# Mutating a nanobody against a Microbulbifer helix-turn-helix protein

The target is an HTH cro/C1-type domain-containing protein from Microbulbifer, and the sequence here may be just one domain of it.

Target sequence: MTQKRNNSVLDEAVRVLGSSAELARAIVVSPAFVSQMRSGAKAIPPKLCKKIELATQRVVTRARLRPDVFGPLDDQVSIEIQQAN

Its binding site combines helical residues (R15, V16, L17, E22, R25, A26, K51, L54, A55) with loop residues (G18, V28, Q57, R58, V59). The binder is a nanobody, numbered sequentially along its chain.

Starting binder: QVQLQESGGGLVQAGGSLRLSCAASGNTSSIRRSGWYRQAPGKERELVAGINRGGYTNYADSVKGRFTISRDNAKNTVYLQMNSLKPEDTAVYYCAVVVYVGRDYPGVEEYWGQGTQVTVSS

Backbone model:
């Protein structure tokens, strides 16, 4: 059974930036690649997650885009948490 | 390539209002989003409000209904109207913009102002 997957977090990034074309320009990919990521046909590369986070002024974070890679904290925050333990 | 100058901070009593201004200069035509962040002592910097070129806005839940971001394109200035201020709004407020980089650099860059102090007293 093939199921469609929509990336609701990436859809939010598109809304924040104004369009799929704006997102494509901001992260330097083709509009077709943005469409493939939104439909779930392609995973969001981890390198692009940081660019999307920056472009949206952290409205959409890397941890939301790829929780399997980044989780709830980035490397800098993780270091601070470890030291506080 | 972009310089930002904040103004409008100060001391205000709880319940009062302030309007912050962020004047941009330099390569202002490349700005795609403008936003206000704040950082209280001992806390992480957080986005308070943002606005894109098309006029869409986003707000932190803690300020919705009290703060309004707006833009005057003729003056290259972004404003943050802060109403019904509370002591917990006390922070340094920073303007930041996201710009498209030029032909030789990929994607976007972020530029920051120097910050302006807002203090809300009881």
């Amino acid at each position: 059974m093939t199921q469609k997957r929509n990336n609701s977090v990436l859809d939010e990034a598109v809304r924040v930036l104004g369009s799929s074309a704006e997102l494509a320009r901001a992260i330097v990919v083709s509009p077709a690649f943005v469409s493939q990521m939104r439909s779930g046909a392609k995973a969001i590369p981890p390198k692009l997650c940081k660019k999307i986070e920056l472009a949206t002024q952290r409205v959409v974070t890397r941890a939301r885009l790829r929780p399997d890679v980044f989780g709830p904290l980035d490397d800098q925050v993780s270091i601070e948490i470890q030291q506080a333990n | 390539q972009v310089q930002l100058q904040e103004s409008g901070g100060g001391l205000v009593q709880a319940g009062g209002s302030l309007r912050l201004s962020c004047a941009a200069s330099g390569n202002t035509s490349s700005i795609r989003r403008s936003g206000w962040y704040r950082q209280a002592p001992g806390k992480e910097r957080e986005l308070v409000a943002g606005i894109n070129r098309g006029g869409y806005t986003n707000y932190a839940d803690s300020v919705k209904g009290r703060f309004t971001i707006s833009r005057d394109n003729a003056k290259n200035t972004v404003y943050l109207q802060m109403n019904s201020l509370k002591p917990e709004d006390t922070a340094v407020y920073y303007c930041a913009v996201v710009v498209y980089v030029g032909r030789d650099y990929p994607g976007v860059e972020e530029y920051w102002g120097q910050g302006t102090q807002v203090t809300v007293s009881s």

All structures and binding effects here are computed, not measured in a laboratory. Each step mutates the incumbent, the best binder so far, and is compared with it.

## Step 1: E110->L

Is E110->L a predicted upgrade or downgrade for binding? A large downgrade. In CDR3, E110 packs against the target's L54 and forms a salt bridge with its R58. Leucine could keep the packing but cannot pair with a charge, which may be why the model finds no reliable pose.

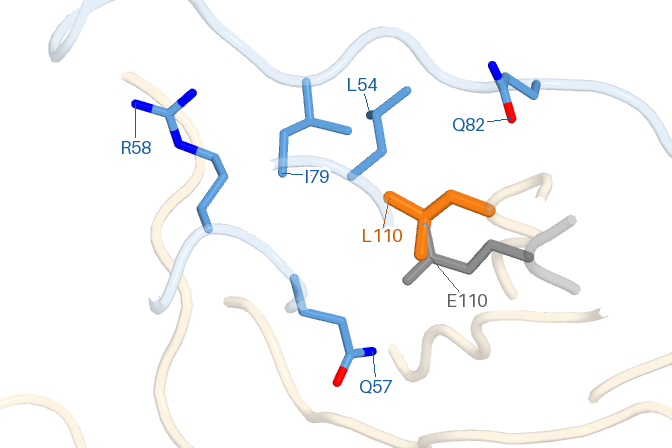
E110->L near target L54, Q57 and R58, with the old side chain gray, the new one orange and target residues blue. The close-ups each come from a single predicted structure, whose polar contacts are dashed; some don't hold up in repeat predictions, and the text doesn't count them.

## Step 2: E110->I

After E110->I, how well is the binder expected to bind? Far less well than before. Isoleucine offers a differently branched hydrocarbon, and the pose is again uncertain. Both mutations leave the target's R58 without its acidic partner, suggesting that packing on L54 is not enough.

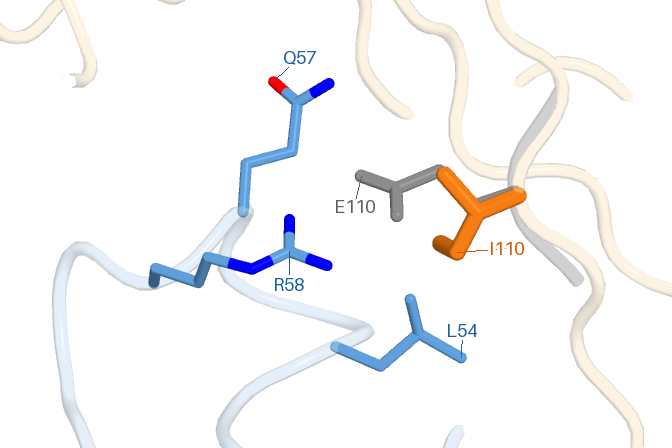
E110->I laid onto the incumbent's pose, near target L54, Q57 and R58.

## Step 3: V108->E

Does V108->E make the binder stick better in the model? No, it makes predicted binding much worse. This CDR3 valine rests on the target's A26, L54 and A55. Glutamate gives no dependable pose, plausibly because covering a charge with that nonpolar patch costs it its water.

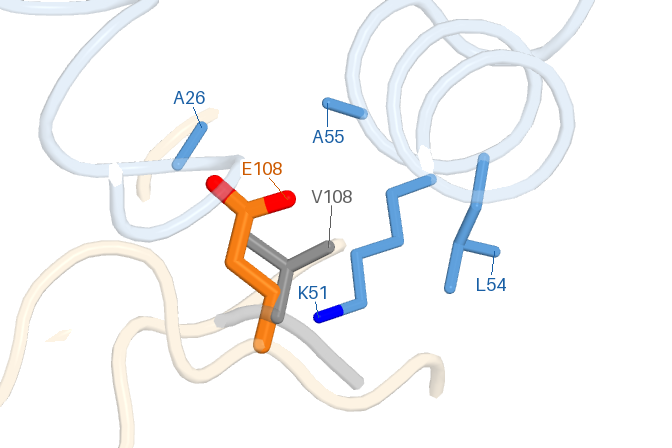
V108->E laid onto the incumbent's pose, near target A26, K51, L54 and A55.

## Step 4: G35->Q

Does G35->Q weaken or strengthen the predicted association? It weakens it greatly. G35 in CDR1 only grazes the target's Q57, and with glutamine the placement becomes unclear. A full side chain may simply not fit where glycine sits.

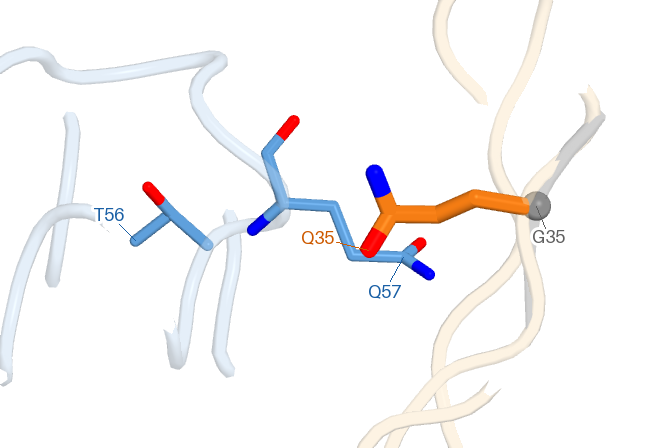
G35->Q laid onto the incumbent's pose, near target T56 and Q57.

## Step 5: V97->P

Is V97->P a computed upgrade or downgrade? A steep downgrade. V97 in CDR3 hardly meets the target's Q57, so lost contact does not explain why the variant lacks a convincing pose. Proline removes a backbone hydrogen-bond donor and may distort the base of the loop.

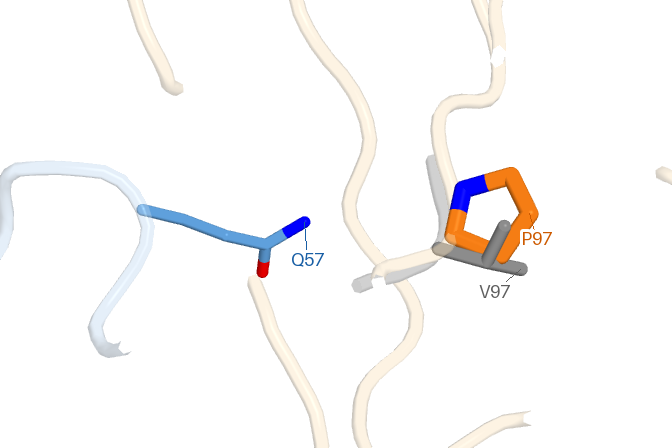
V97->P near target Q57.

## Step 6: R32->Y

How well is the binder predicted to bind after R32->Y? Much less well. R32 in CDR1 forms a salt bridge with the target's E22. Neutral tyrosine cannot replace that charge pairing, a likely reason that no clear pose emerges.

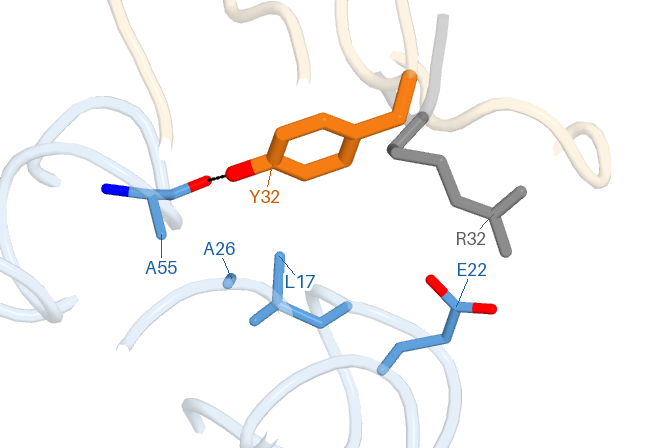
R32->Y near target L17, E22, A26 and A55.

## Step 7: E109->L and E110->R

Do E109->L and E110->R improve predicted binding? No, they make it far worse. In CDR3, E109 merely brushes the target's L54, while E110 pairs with its R58. The pose is unresolved. Arginine facing R58 should be repelled, which fits the other mutations at 110, but the leucine may also contribute.

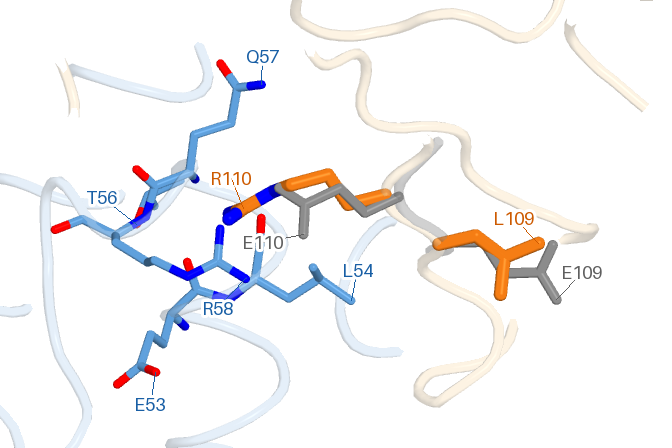
E109->L and E110->R laid onto the incumbent's pose, near target L54, Q57 and R58.

## Step 8: R33->Y and N52->M

Do R33->Y and N52->M weaken or strengthen the modelled association? They weaken it sharply. R33 in CDR1 packs against the target's V16, T56 and Q57, hydrogen-bonding to Q57 and the V16 backbone. N52 in CDR2 also bonds to that backbone. The variant has no trustworthy pose. Methionine lacks asparagine's amide and tyrosine adds a rigid ring, so either could be responsible.

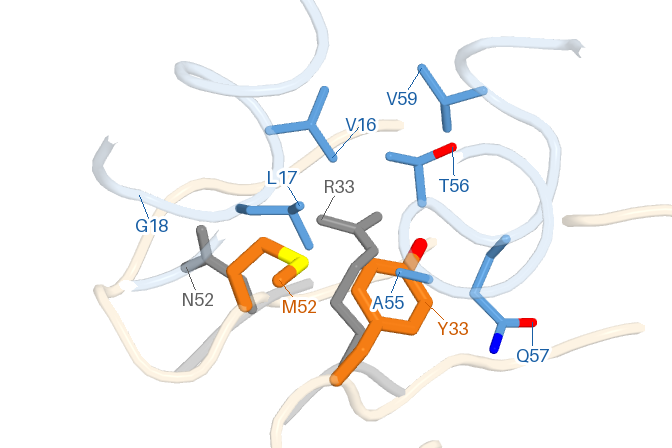
R33->Y and N52->M near target V16, L17, T56 and Q57.

## Step 9: G102->S

For predicted binding, is G102->S an upgrade or a downgrade? An upgrade, and it becomes the incumbent. Neither residue at this CDR3 position touches the target consistently, and the binder's Y100 loses its packing on target A26. The contacts do not explain the gain, though serine might steady the loop.

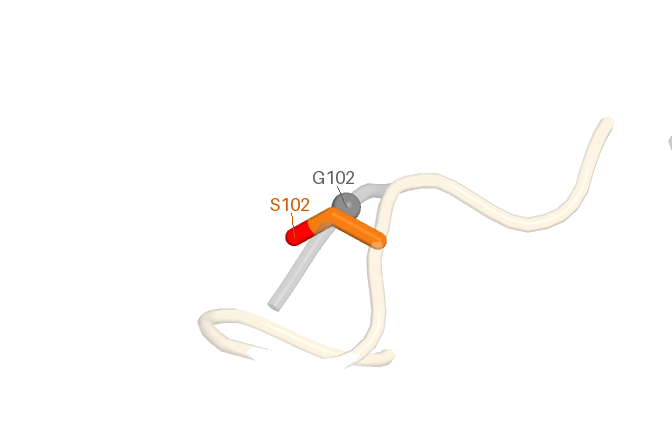
G102->S, with no target residue close enough to be drawn.

## Step 10: R33->K and P106->A

After R33->K and P106->A, how well should the binder bind? Far less well, the model predicts. R33 bonds to the target's V16 backbone and Q57, and P106 in CDR3 leans on its V28. Lysine keeps the charge with fewer hydrogen-bonding options, while alanine removes the proline ring. No firm pose results, and the two effects cannot be separated.

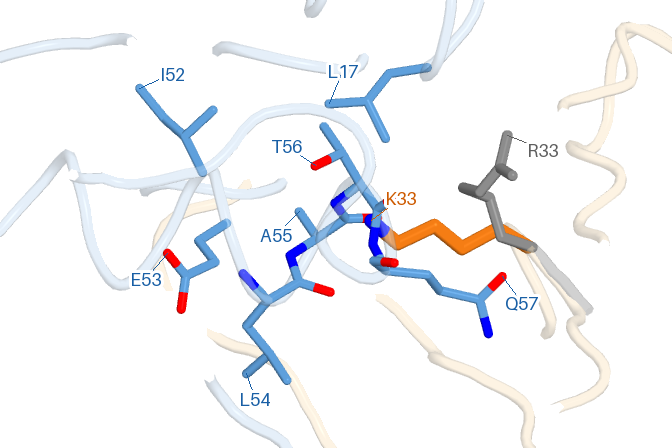
R33->K laid onto the incumbent's pose, near target L17, T56 and Q57.

## Step 11: P106->G

Does P106->G help the binder stick, according to the model? Yes, predicted binding improves, and the mutation is carried forward. Proline packs on the target's V28, whereas glycine only skims V28 and K51. Around it, binder Y100 gains packing on target E22 and A26, and binder V108 trades target A26 for K51. Binder R33 and N58 stop packing on target V16 and V59, respectively. Glycine's flexibility may let CDR3 settle better against the helices.

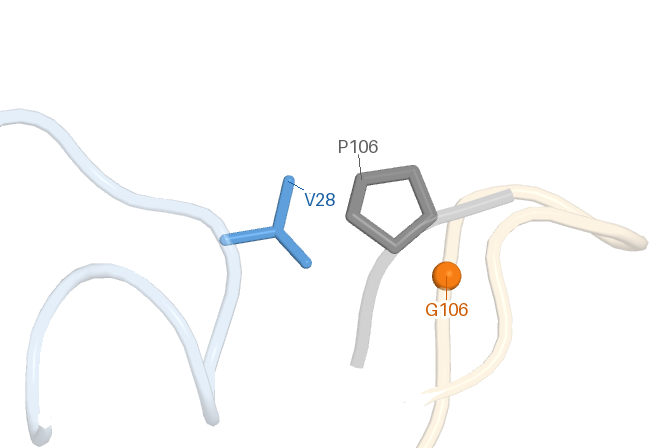
P106->G near target V28.

## Step 12: Y100->L

Does Y100->L weaken or strengthen the computed association? It weakens it substantially. Y100 in CDR3 hydrogen-bonds to the target's E22 and lies against E22, R25 and A26. Leucine keeps only the R25 contact, the pose shifts, and binder V108 leaves target K51. Binder R32 no longer sits near the like charge of target R25, but that relief apparently cannot offset losing the ring and hydroxyl.

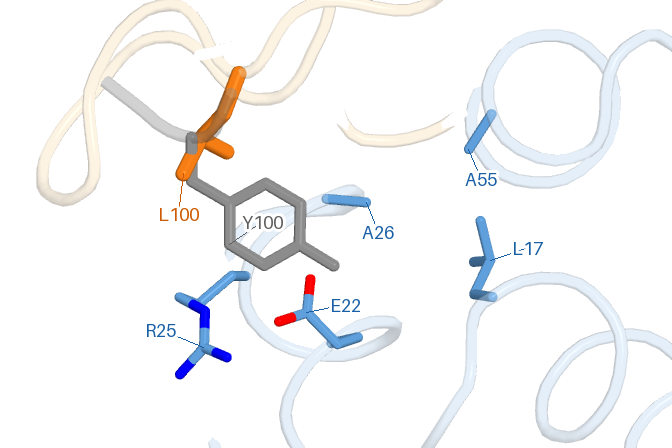
Y100->L near target E22, R25 and A26.

## Step 13: R33->Q and Y56->Q

Are R33->Q and Y56->Q a predicted upgrade or downgrade? An upgrade, and both join the incumbent. By now R33 packs on and hydrogen-bonds to the target's Q57. Q33 keeps that packing, adds target L17 and hydrogen-bonds to target E22 instead. In CDR2, Y56 lies against target R15 and V16, whereas Q56 just grazes R15 and G18.

Binder N52 also gains packing on target L17, while binder A96 loses its backbone hydrogen bond to target Q57. A compact, neutral amide may suit position 33's mixed polar and nonpolar surroundings, but neither mutation can be credited alone.

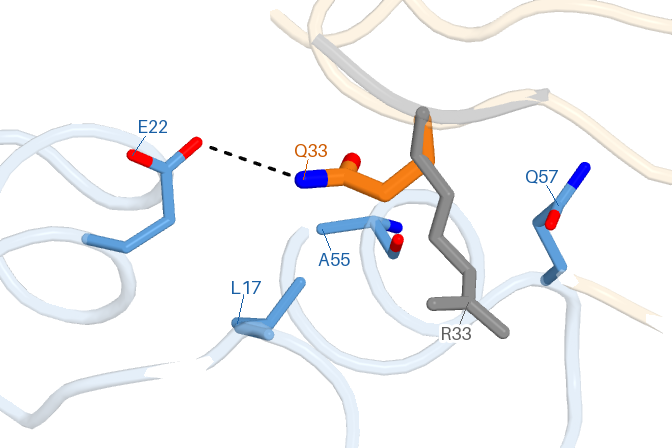
R33->Q, with the old binder laid onto the new pose, near target L17, E22 and Q57.

## Step 14: Y100->H

After Y100->H, what is the expected binding? Much weaker than before. Histidine packs on the target's A26 and bonds to its backbone, but gives up tyrosine's contacts with E22 and R25. The pose shifts. Binder Q33 leaves target L17 and E22 for A55, binder V98 gains target L54, and framework Y37 loses its hydrogen bond to target R58. The shorter side chain seems unable to span the same surface.

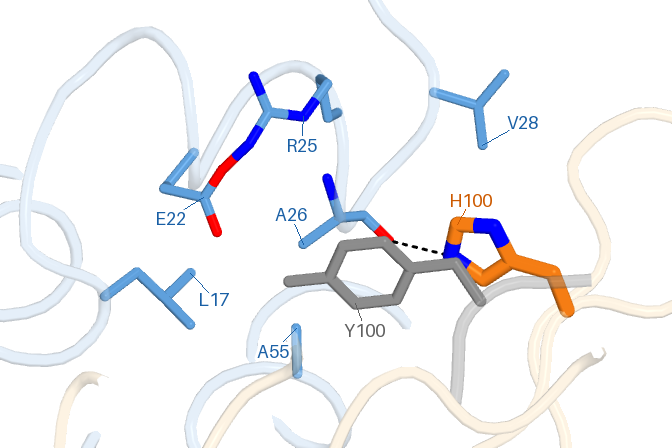
Y100->H near target E22, R25 and A26.

## Step 15: Y100->D

Does Y100->D make for better predicted binding? No, it is far worse. Aspartate removes the ring that covers the target's R25 and A26 and brings a negative charge toward its E22. The pose cannot be established. With leucine and histidine, this suggests that the position needs both tyrosine's reach and its hydroxyl.

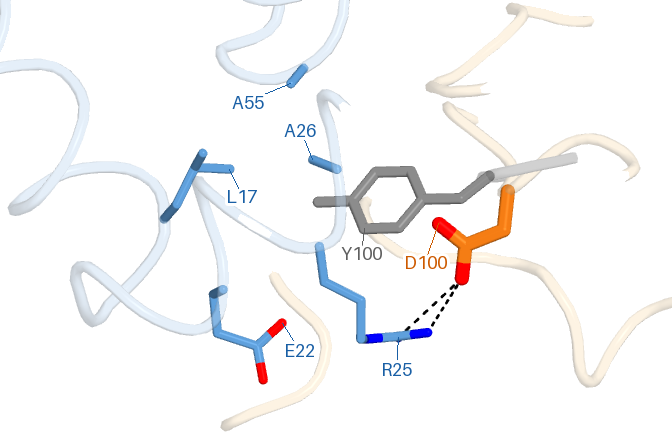
Y100->D near target E22, R25 and A26.

## Step 16: R32->D and A96->L

Do R32->D and A96->L weaken or strengthen the predicted association? They weaken it severely. R32 pairs with the target's E22 despite lying near its R25, and A96 in CDR3 only brushes its Q57. The model cannot place the variant with confidence. Aspartate could repel E22, consistent with the loss from R32->Y, although leucine's bulk may also interfere.

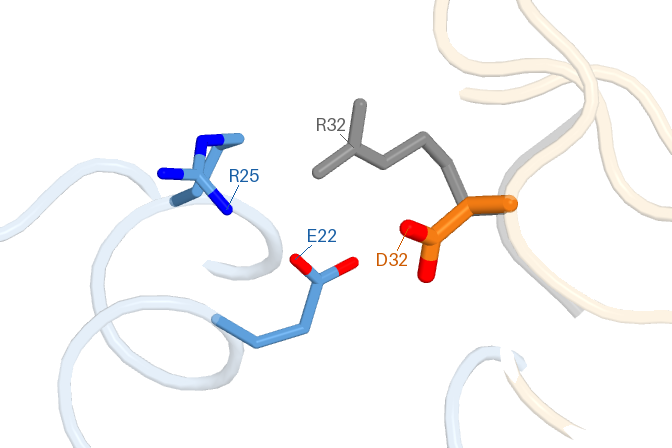
R32->D laid onto the incumbent's pose, near target E22 and R25.

## Step 17: S34->L and V108->A

Are S34->L and V108->A a modelled upgrade or downgrade? A large downgrade. At CDR1 position 34, both serine and leucine scarcely touch the target's Q57. V108 packs on target K51, L54 and A55, while alanine retains only A55 and adds a backbone-to-backbone hydrogen bond with A26. Binder V98 gains target L54, but binder Q33 loses its bond to target E22. Thinner nonpolar packing is a plausible cause, though S34->L may share the blame.

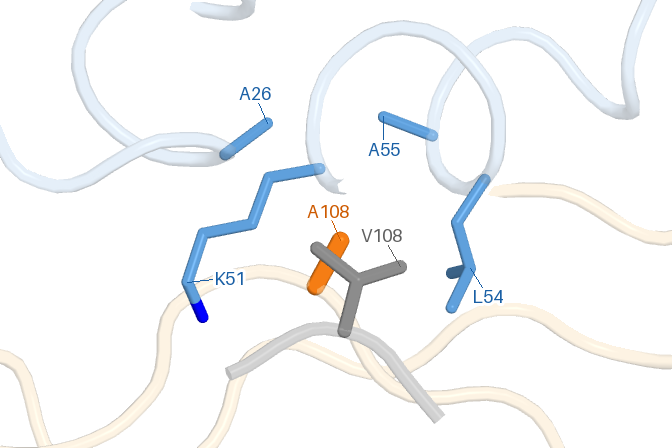
V108->A near target A26, K51, L54 and A55.

## The resulting binder

The best design overall comes from step 13 and carries R33->Q, Y56->Q, G102->S and P106->G. It is predicted to bind far better than the start, with a confidently modelled interface.

Final binder: QVQLQESGGGLVQAGGSLRLSCAASGNTSSIRQSGWYRQAPGKERELVAGINRGGQTNYADSVKGRFTISRDNAKNTVYLQMNSLKPEDTAVYYCAVVVYVSRDYGGVEEYWGQGTQVTVSS

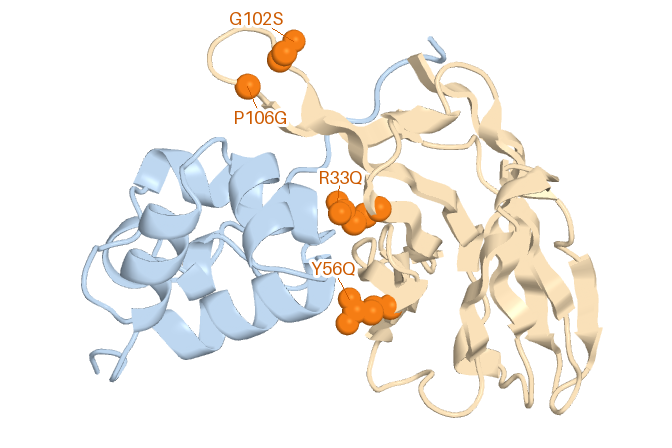
The final complex, with the target pale blue, the binder pale orange and side chains that differ from the start as orange spheres.

## What this target wants

The predictions favor complementary charges at two places: binder R32 against target E22, and binder E110 against target R58. They favor tyrosine at 100, bonding to target E22 while covering R25 and A26, and a nonpolar side chain of valine's size at 108, against target K51, L54 and A55.

Around the target's Q57, the favored design packs binder Q33, L47 and V98, while binder Y37 hydrogen-bonds to the Q57 backbone and to R58. Amides at binder 33 and 52 both pack on target L17, with Q33 bonding to E22 and N52 to the V16 and L17 backbone. In CDR3, the predictions prefer serine at 102 and glycine at 106, whose backbone bonds to target K51 in the final model.

They disfavor removing either salt bridge, shortening Y100, putting an acid at 108, enlarging G35 to glutamine or placing proline at 97. The last two show that a position with almost no target contact can still matter greatly to predicted binding.